Nanobody substitutions against a bacterial DUF4148 protein

The target was a bacterial DUF4148 domain-containing protein, or possibly one domain of it, and the site was a largely helical surface rich in arginine and histidine. All structures and binding effects described here were predicted by computation, and none was measured.

Target sequence: MGLVLATLMITTAGIAAANTATPRVHRRAVNQHARIHQGVRSGRLTPGETARLRMGQHHVHAMAHRAKADGVVTPRERARLWHAQNRQSRHIYRLKHNARRA

Starting nanobody: QVQLVESGGGLVQAGGSLRLSCVVSGSISSDKFVGWYRQAPGKQRELVAAIAGSSYTMYVDSVKGRFTISKDNAKKTVYLQMNSLKPEDTADYFCNLGDLDGRGLDVWGQGTQVTVSS

The predicted pose of the binder on its target:
């Protein structure tokens, strides 16, 4: 008697977004922390530059927390967070590619 | 127009303490921070410690545990308490008001010299 092959099916359940969820903001923040960390390890960021960039990461986190305090993160608040993260991304790039070294 | 006035610098022996003060002629809202920067001869000016209007603080590793930044909202003053001072802390210290939203605010004080003798 032959063996019956079992097919394992994995289905992806939809994730219902909460009115206060900011998964894209969180994912971008994690990426930006990693970019800062890489700049530290490579010597491209001085200690002062690193502290400045980490202040910027905290600022975006505080913006997201404040937006959630009302129980709903509006499209306007999501846009403001997106723009703030774009500015932070440019700042990380600029400080990692200037002439200063650790 | 916002102005910053520093005070409290001087000559101190290694192991000693100083407290720097930065009087700010305006409110420090949550999108702003006050930073203490230092510049030793021949070196770049770098952030040492910062405090946001939210009271969130940040320090570079070389001063953690020795320096404390704080603010007194009633006096509109930001302090840098510097303990266990070392000769490598010798520098001009500058207070800066900047913003975290990228709107280009960048106001500096005139600086105060700290000299730590060995």

Residues are numbered sequentially along each chain, without an antibody numbering scheme. In the starting model, binder F33 in CDR1 and A50, Y56 and M58 in CDR2 surrounded target M55. In CDR3, binder L100 and D101 reached target M55, H59 and R87, while the framework met target P47, G48, A51, R52 and R100. This design was the first lead, and each candidate was made from the current lead and compared with it.

The first candidate combined A50Y, M58D and L100Y. All three original residues touched target M55, with the methionine also against target A51 and R54 and the leucine against H59. The calculation strongly disfavored the set and gave no reliable pose. Crowding by the tyrosines or a charge on a nonpolar patch could have been responsible.

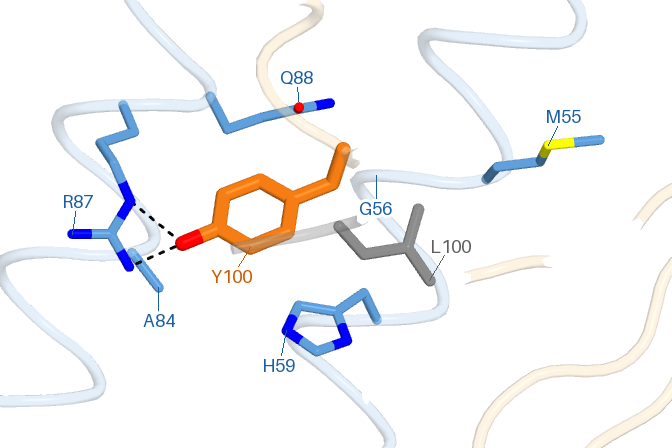
L100Y near target M55, H59 and R87, with the old side chain gray, the new one orange and target residues blue. Only one of the repeated predictions is pictured each time, with dashes for its possible hydrogen bonds; only those that persist from model to model count as bonds in the text.

Next came F33A and M58T. Binder F33 lay against target R52 and M55, and binder M58 against target A51, R54 and M55. This pair ranked far worse, and the nanobody could not be placed with confidence. Both substitutions shortened a hydrophobic side chain, probably leaving too little cover for target M55.

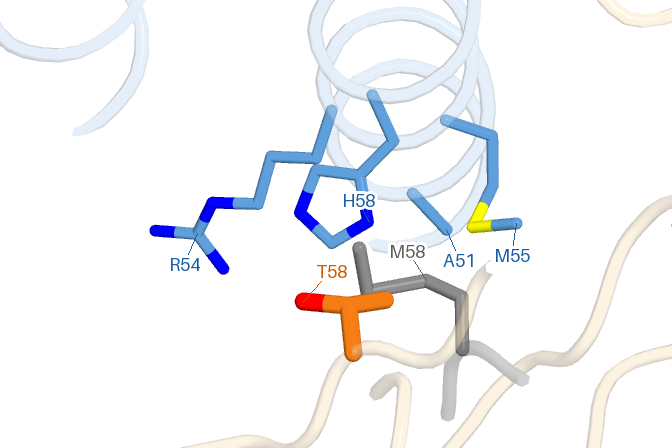
M58T beside target A51, R54, M55 and H58.

Y56L and M58W changed CDR2, where the tyrosine rested on target M55 and H58 and the methionine on target A51, R54 and M55. Together they were predicted to boost binding greatly, and this candidate became the current lead. Binder L56 kept the tyrosine's partners, while W58 covered target P47, G48 and A51. Binder A52 now touched target M55 and binder N96 hydrogen-bonded to target R52, although some framework packing and the bond from binder D101 to target H59 disappeared. Glycine and alanine leave a helix surface shallow and open, which plausibly suited a flat indole ring.

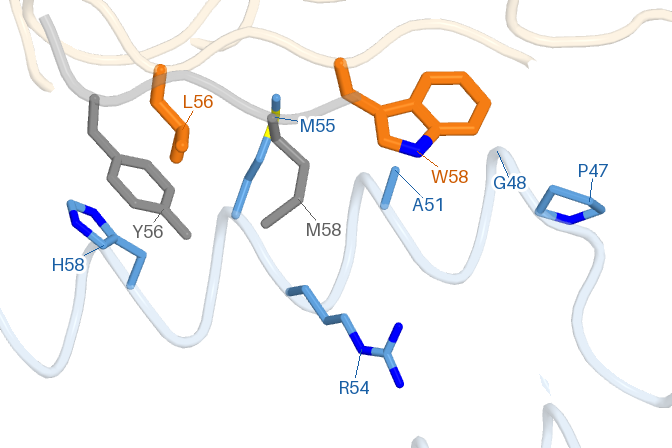
M58W and Y56L with target P47, G48, A51, M55 and H58.

On this lead, L56Y, L100F and D101S were tried together. Binder L56 touched target M55 and H58, L100 touched target M55 and H59, and D101 held target R87 through a salt bridge and a backbone hydrogen bond. The trio was predicted to impair binding severely. No dependable pose emerged, so the contacts offered no explanation.

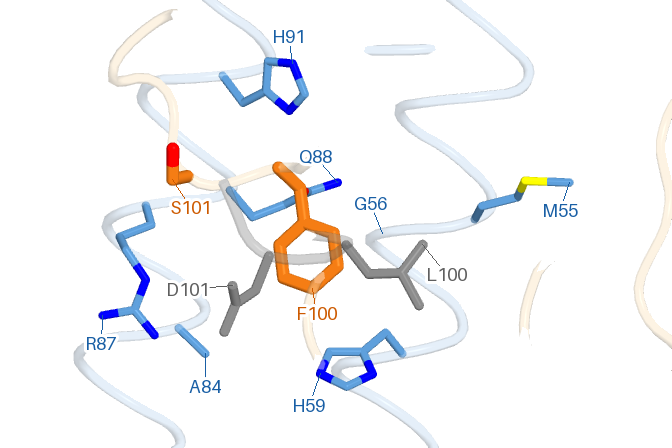
L100F and D101S overlaid on the lead's pose near target M55, H59 and R87.

The fifth candidate carried D31G, L100W and R103Q. Binder D31 only grazed target H59, L100 sat on target M55 and H59, and R103 pressed against the likewise positive target R87. It ranked better and took over as the current lead. Binder W100 spread across target G56, H59, V60, A84, R87 and Q88, hydrogen-bonding to the histidine. Binder G31 and Q103 made only faint contact, the backbone bonding of D101 shifted from target R87 to H91 and R94, and N96 lost its bond to target R52. Filling this partly nonpolar pocket and relieving charge repulsion may both have helped.

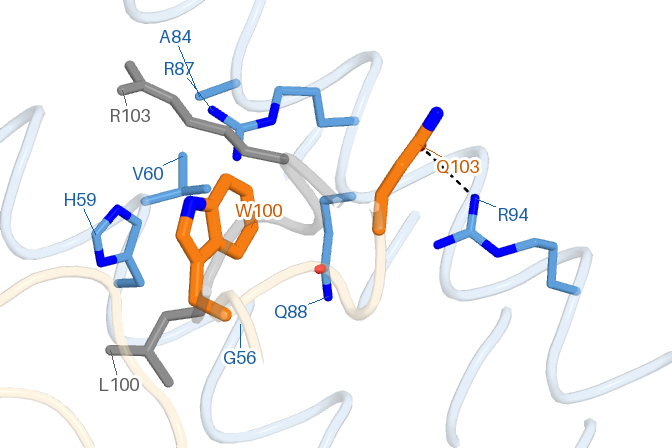
L100W and R103Q among target G56, H59, V60, A84, R87 and R94.

G31A and L56N followed, altering a glycine that brushed target H59 and a leucine lying on target M55 and H58. Predicted binding was about unchanged, and the lead stayed. Neither new residue kept a steady contact, but binder Q44 hydrogen-bonded to the backbone of target R101 and binder D99 formed a salt bridge with target R87. Either the leucine's packing was dispensable or these gains offset its loss.

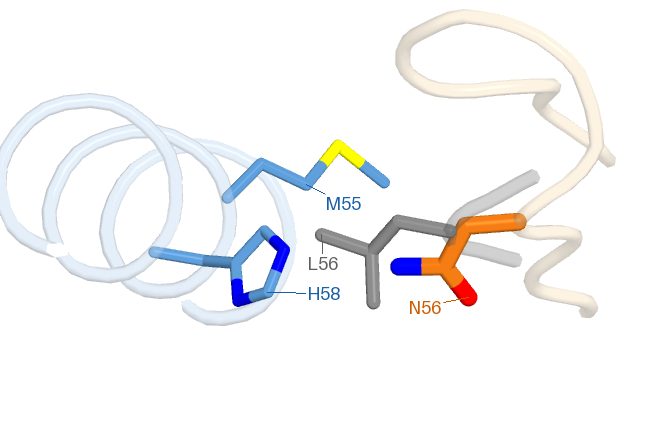
L56N next to target M55 and H58.

Another candidate joined L56N to I51M and W100S. Binder I51 skimmed target M55, L56 met target M55 and H58, and W100 occupied the pocket around target V60 and A84. The combination was heavily disfavored by the calculation, with no trustworthy pose. Since L56N had just been tolerated, suspicion fell on a small polar serine leaving the pocket empty, though I51M could have contributed.

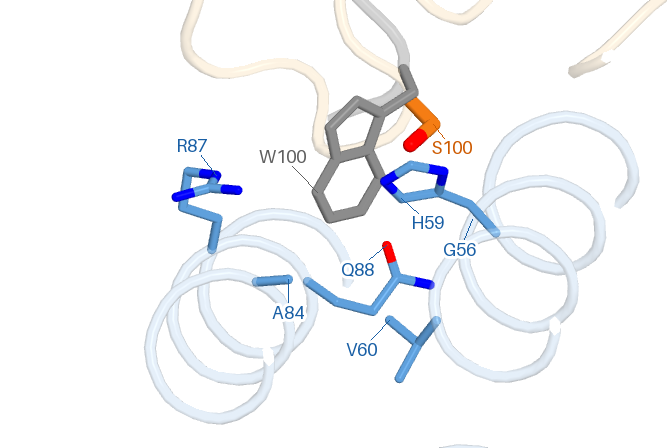
W100S with target G56, H59, V60, A84, R87 and Q88.

G98Y and D99T replaced neighboring CDR3 residues that scarcely reached target R52. The result ranked far worse. The nanobody adopted a different pose, with its Y98 hydrogen-bonded to target H58 and lying against H58 and H61, while its T99 had no lasting partner. Glycine permits backbone shapes that other residues resist, so the original pair may have mattered mainly for the loop's conformation.

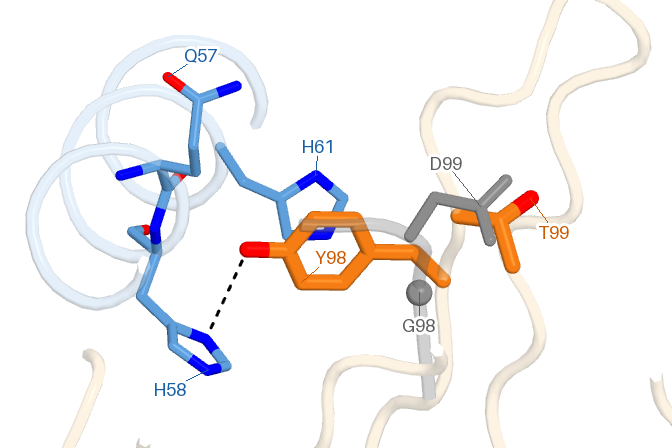
G98Y and D99T near target Q57, H58 and H61, with the lead overlaid on the candidate's pose.

The ninth candidate brought together F33D, N96R and W100A. Binder F33 covered target R52 and M55, N96 lightly met target R52, and W100 filled the pocket. These substitutions were predicted to diminish binding sharply, and the pose was uncertain. Removing two aromatic side chains was a likely cause, and the added arginine may have repelled target R52.

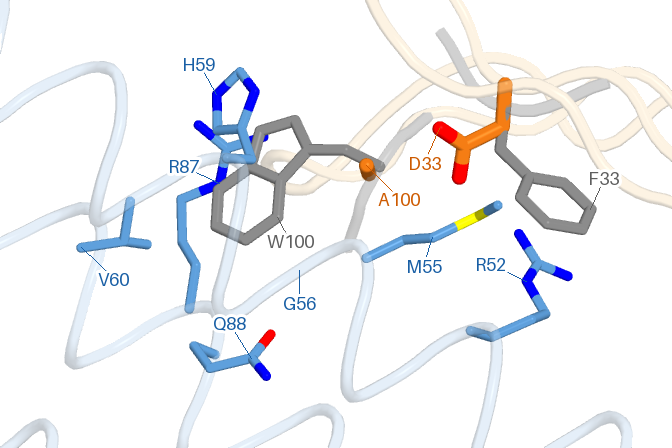
W100A and F33D overlaid on the lead's pose near target R52, M55, H59 and V60.

W100T and D101G changed the pocket tryptophan and the adjacent aspartate, which paired with target R87 and made backbone hydrogen bonds to target H91 and R94. The calculation disfavored them by a wide margin. Binder T100 retained only target H59, and G101 hardly touched target R87, Q88 and H91. Neither seemed large enough to fill the vacated space, and the salt bridge was gone too.

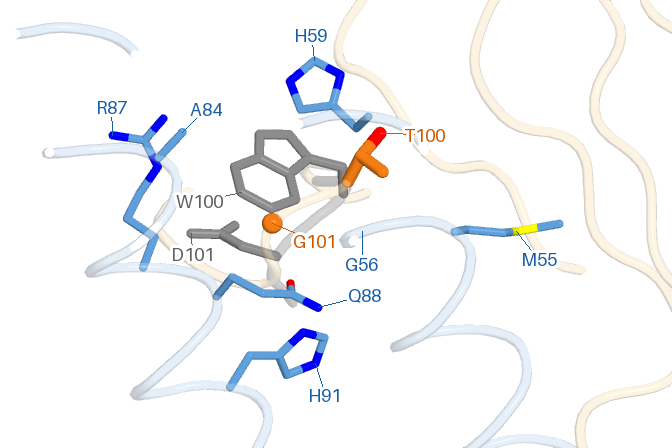
W100T and D101G beside target H59, A84, R87, Q88 and H91.

F33A was then paired with G102I. The phenylalanine leaned on target R52 and M55, while the CDR3 glycine made glancing contact with target R52, H91 and R94. This candidate ranked far worse and yielded no credible pose. Loss of the ring, a branched side chain in a tight turn, or both might account for it.

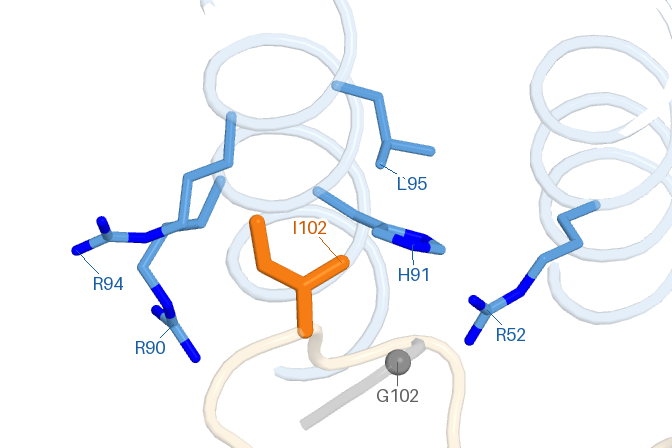
G102I near target R52, R90, H91 and R94.

In the twelfth candidate, F33D replaced the ring over target R52 and M55, and D101N neutralized the partner of target R87. They were predicted to impair binding greatly, leaving the placement unresolved. An aspartate might look like a match for target R52, but it probably could not replace a ring's packing against arginine and methionine.

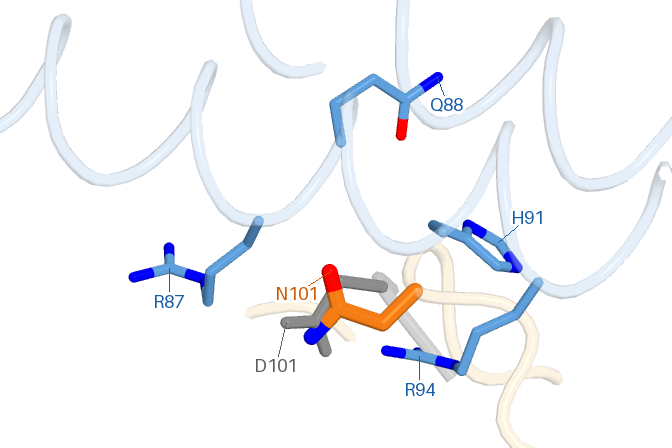
D101N with target R87, Q88, H91 and R94.

F33Y, N96E and W100Y came next, at the ring on target R52 and M55, the asparagine just within reach of target R52, and the pocket tryptophan. Although both aromatic positions stayed aromatic, the calculation strongly disfavored the candidate and settled on no firm pose. Burying tyrosine hydroxyls without partners may have been costly, but their effect could not be separated from the glutamate's.

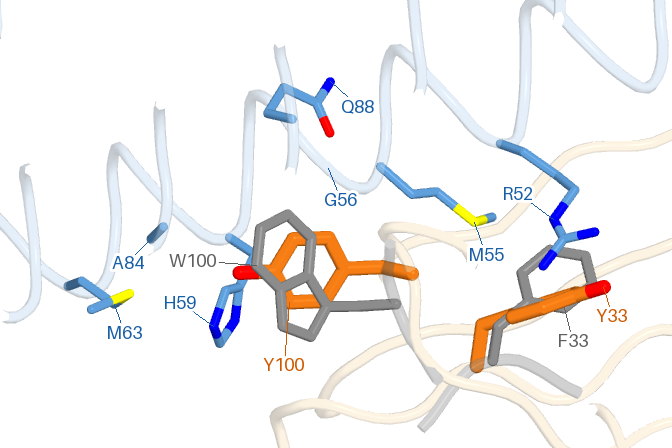
W100Y and F33Y among target R52, M55, H59, A84 and Q88.

A52G, W100T and D101T altered the CDR2 alanine touching target M55, the tryptophan in the pocket and the aspartate engaging target R87, H91 and R94. The ranking was again far worse, without a reliable model of the complex. As in the earlier W100T candidate, neither of these CDR3 positions retained a large hydrophobic side chain, a plausible common cause.

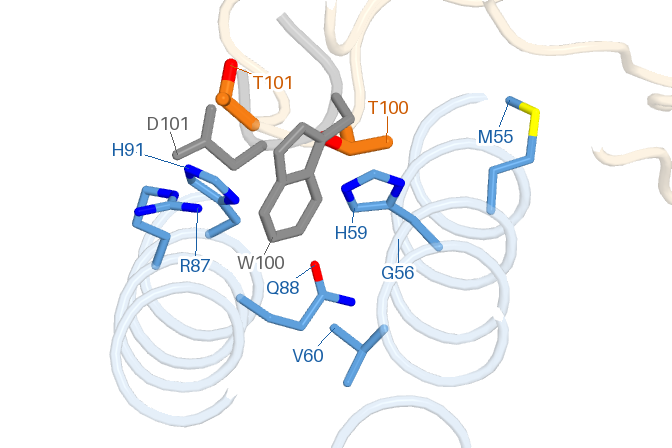
W100T and D101T near target H59, V60, R87, Q88 and H91.

The fifteenth candidate contained A50G, I51L and N96S. Binder A50 rested on target M55, I51 only brushed it, and N96 grazed target R52. It ranked about level with the current lead, which was kept. Binder G50 and L51 touched target M55 faintly and S96 had no stable contact, while target R52 gained a backbone hydrogen bond with binder D99 and a salt bridge with binder D106. Small losses and gains may have balanced.

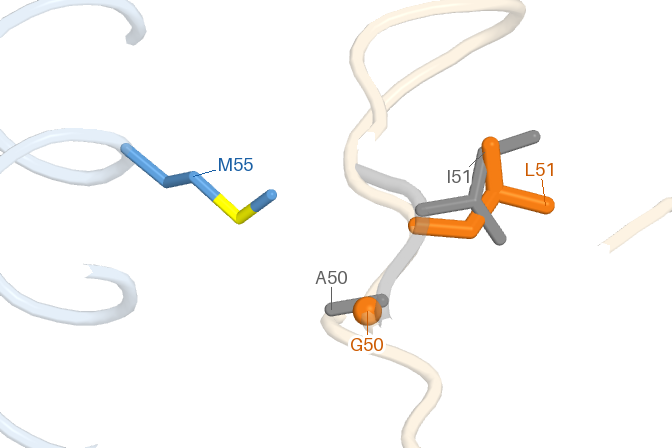
A50G and I51L beside target M55.

L56Y, W58M and Q103R restored three starting residues. Binder L56 lay on target M55 and H58, W58 covered target P47, G48 and A51, and Q103 skimmed target R90 and R94. The reversions were predicted to diminish binding greatly. Binder Y56 kept the same partners, M58 returned to target A51, R54 and M55, and R103 sat near the positive target R87 and R90. Lost indole packing and renewed repulsion probably outweighed new bonds from binder W100 to target H91 and binder D106 to target R52.

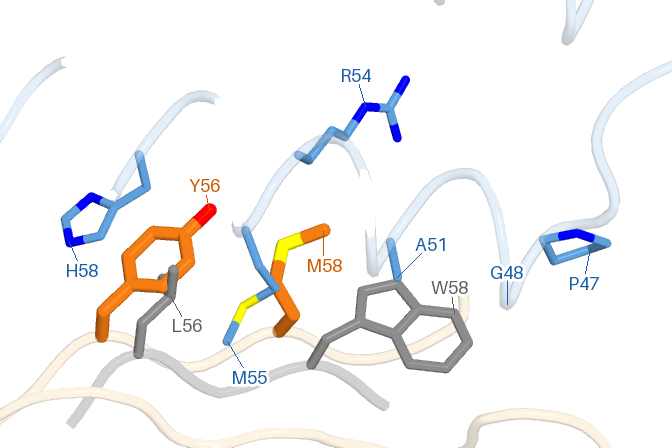
W58M and L56Y with target P47, G48, A51, R54, M55 and H58.

W100L and D101L revisited the pocket tryptophan and the aspartate bonded to target R87, H91 and R94. The calculation favored this pair, and it became the current lead. Binder L100 settled on target M55 and H59, while L101 took over the pocket, touching target G56, H59, V60, A84 and Q88. Binder Q103 now lay against target R87, and D106 formed a salt bridge with target R52. The pocket apparently needed a sizable hydrophobic occupant, which either loop position could supply, and the aspartate's salt bridge proved expendable in this setting.

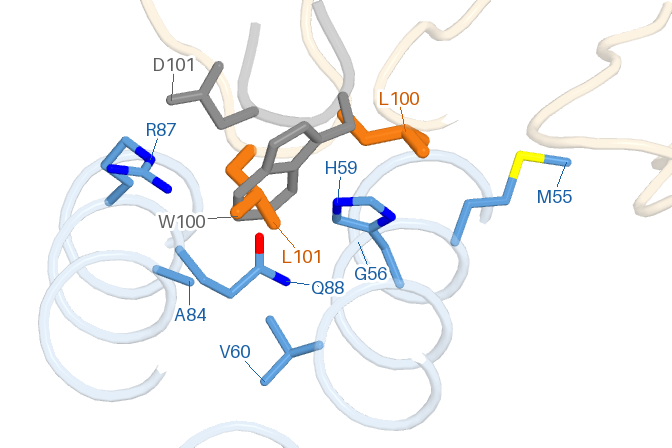
W100L and D101L among target M55, G56, H59, V60, A84 and Q88.

From that lead, W58M and L101T replaced the indole over target P47, G48 and A51 and the leucine in the pocket. The candidate ranked far worse. Binder M58 again met target A51, R54 and M55, and T101 packed only against target R87. Hydrogen bonds appeared from binder Y37 to target R52 and binder G102 to target H91, but they seemingly could not compensate for uncovering two nonpolar patches.

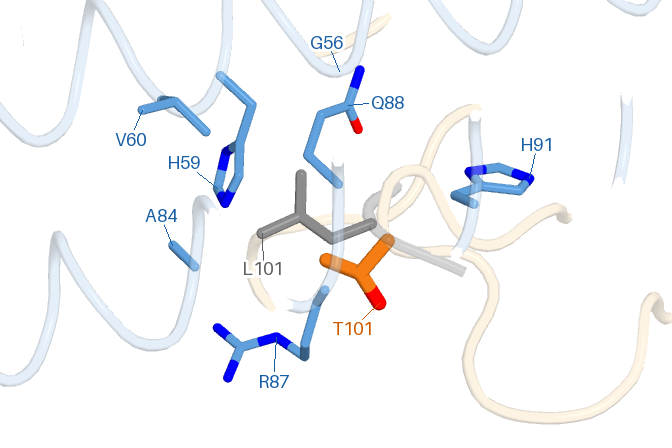
L101T near target G56, H59, V60, A84, R87 and Q88.

G31Y and G98D gave side chains to two glycines, which lightly touched target H59 and R52, respectively. They were predicted to impair binding, and the lead was retained. Binder Y31 found no steady partner, while D98 formed a salt bridge with target R52, which also gained contacts with binder Y37 and L47. However, binder L56 and L100 slipped off target M55, and L101 lost target V60. The new charge pair may have come at the expense of hydrophobic fit.

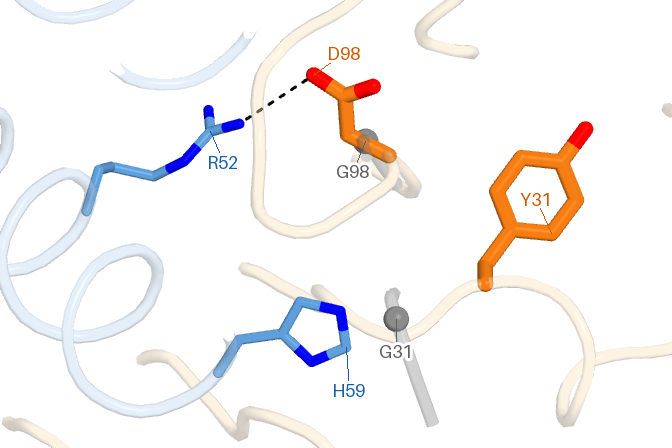
G98D and G31Y with target R52 and H59.

The best design overall was therefore the seventeenth candidate, carrying D31G, Y56L, M58W, D101L and R103Q, with binder position 100 back at its original leucine. It ranked far better than the start, and its interface was modelled with confidence.

Final nanobody: QVQLVESGGGLVQAGGSLRLSCVVSGSISSGKFVGWYRQAPGKQRELVAAIAGSSLTWYVDSVKGRFTISKDNAKKTVYLQMNSLKPEDTADYFCNLGDLLGQGLDVWGQGTQVTVSS

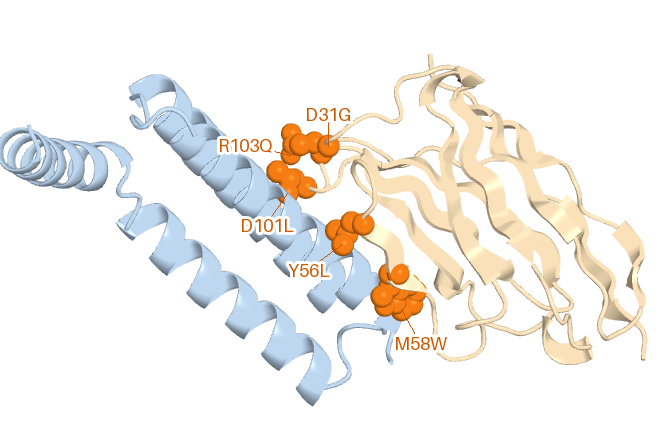
The whole final complex, with the target pale blue, the binder pale orange and side chains that differ from the start as orange spheres.

For this target, the predictions favored a binder that covered three nonpolar patches. Tryptophan at binder position 58 suited the shallow surface of target P47, G48 and A51. Binder F33, A50, A52, L56 and L100 enclosed target M55, and every candidate that replaced F33 ranked far worse, whereas positions 50 and 56 tolerated some change. The pocket lined by target G56, H59, V60, A84 and Q88 was best served by leucine at binder position 101 alongside L100, with tryptophan at 100 as an alternative. Around these patches, the favored design placed a neutral Q103 against target R87, the G102 backbone against target R94 and D106 against target R52.

The predictions argued against small or polar residues that left the pocket empty, arginine at binder position 103 beside the target's own arginines, replacing the CDR3 glycines at 98 and 102, and trading close packing for an extra salt bridge. Because substitutions always came in groups, these preferences were inferred from patterns across candidates, and none was established for a single residue alone.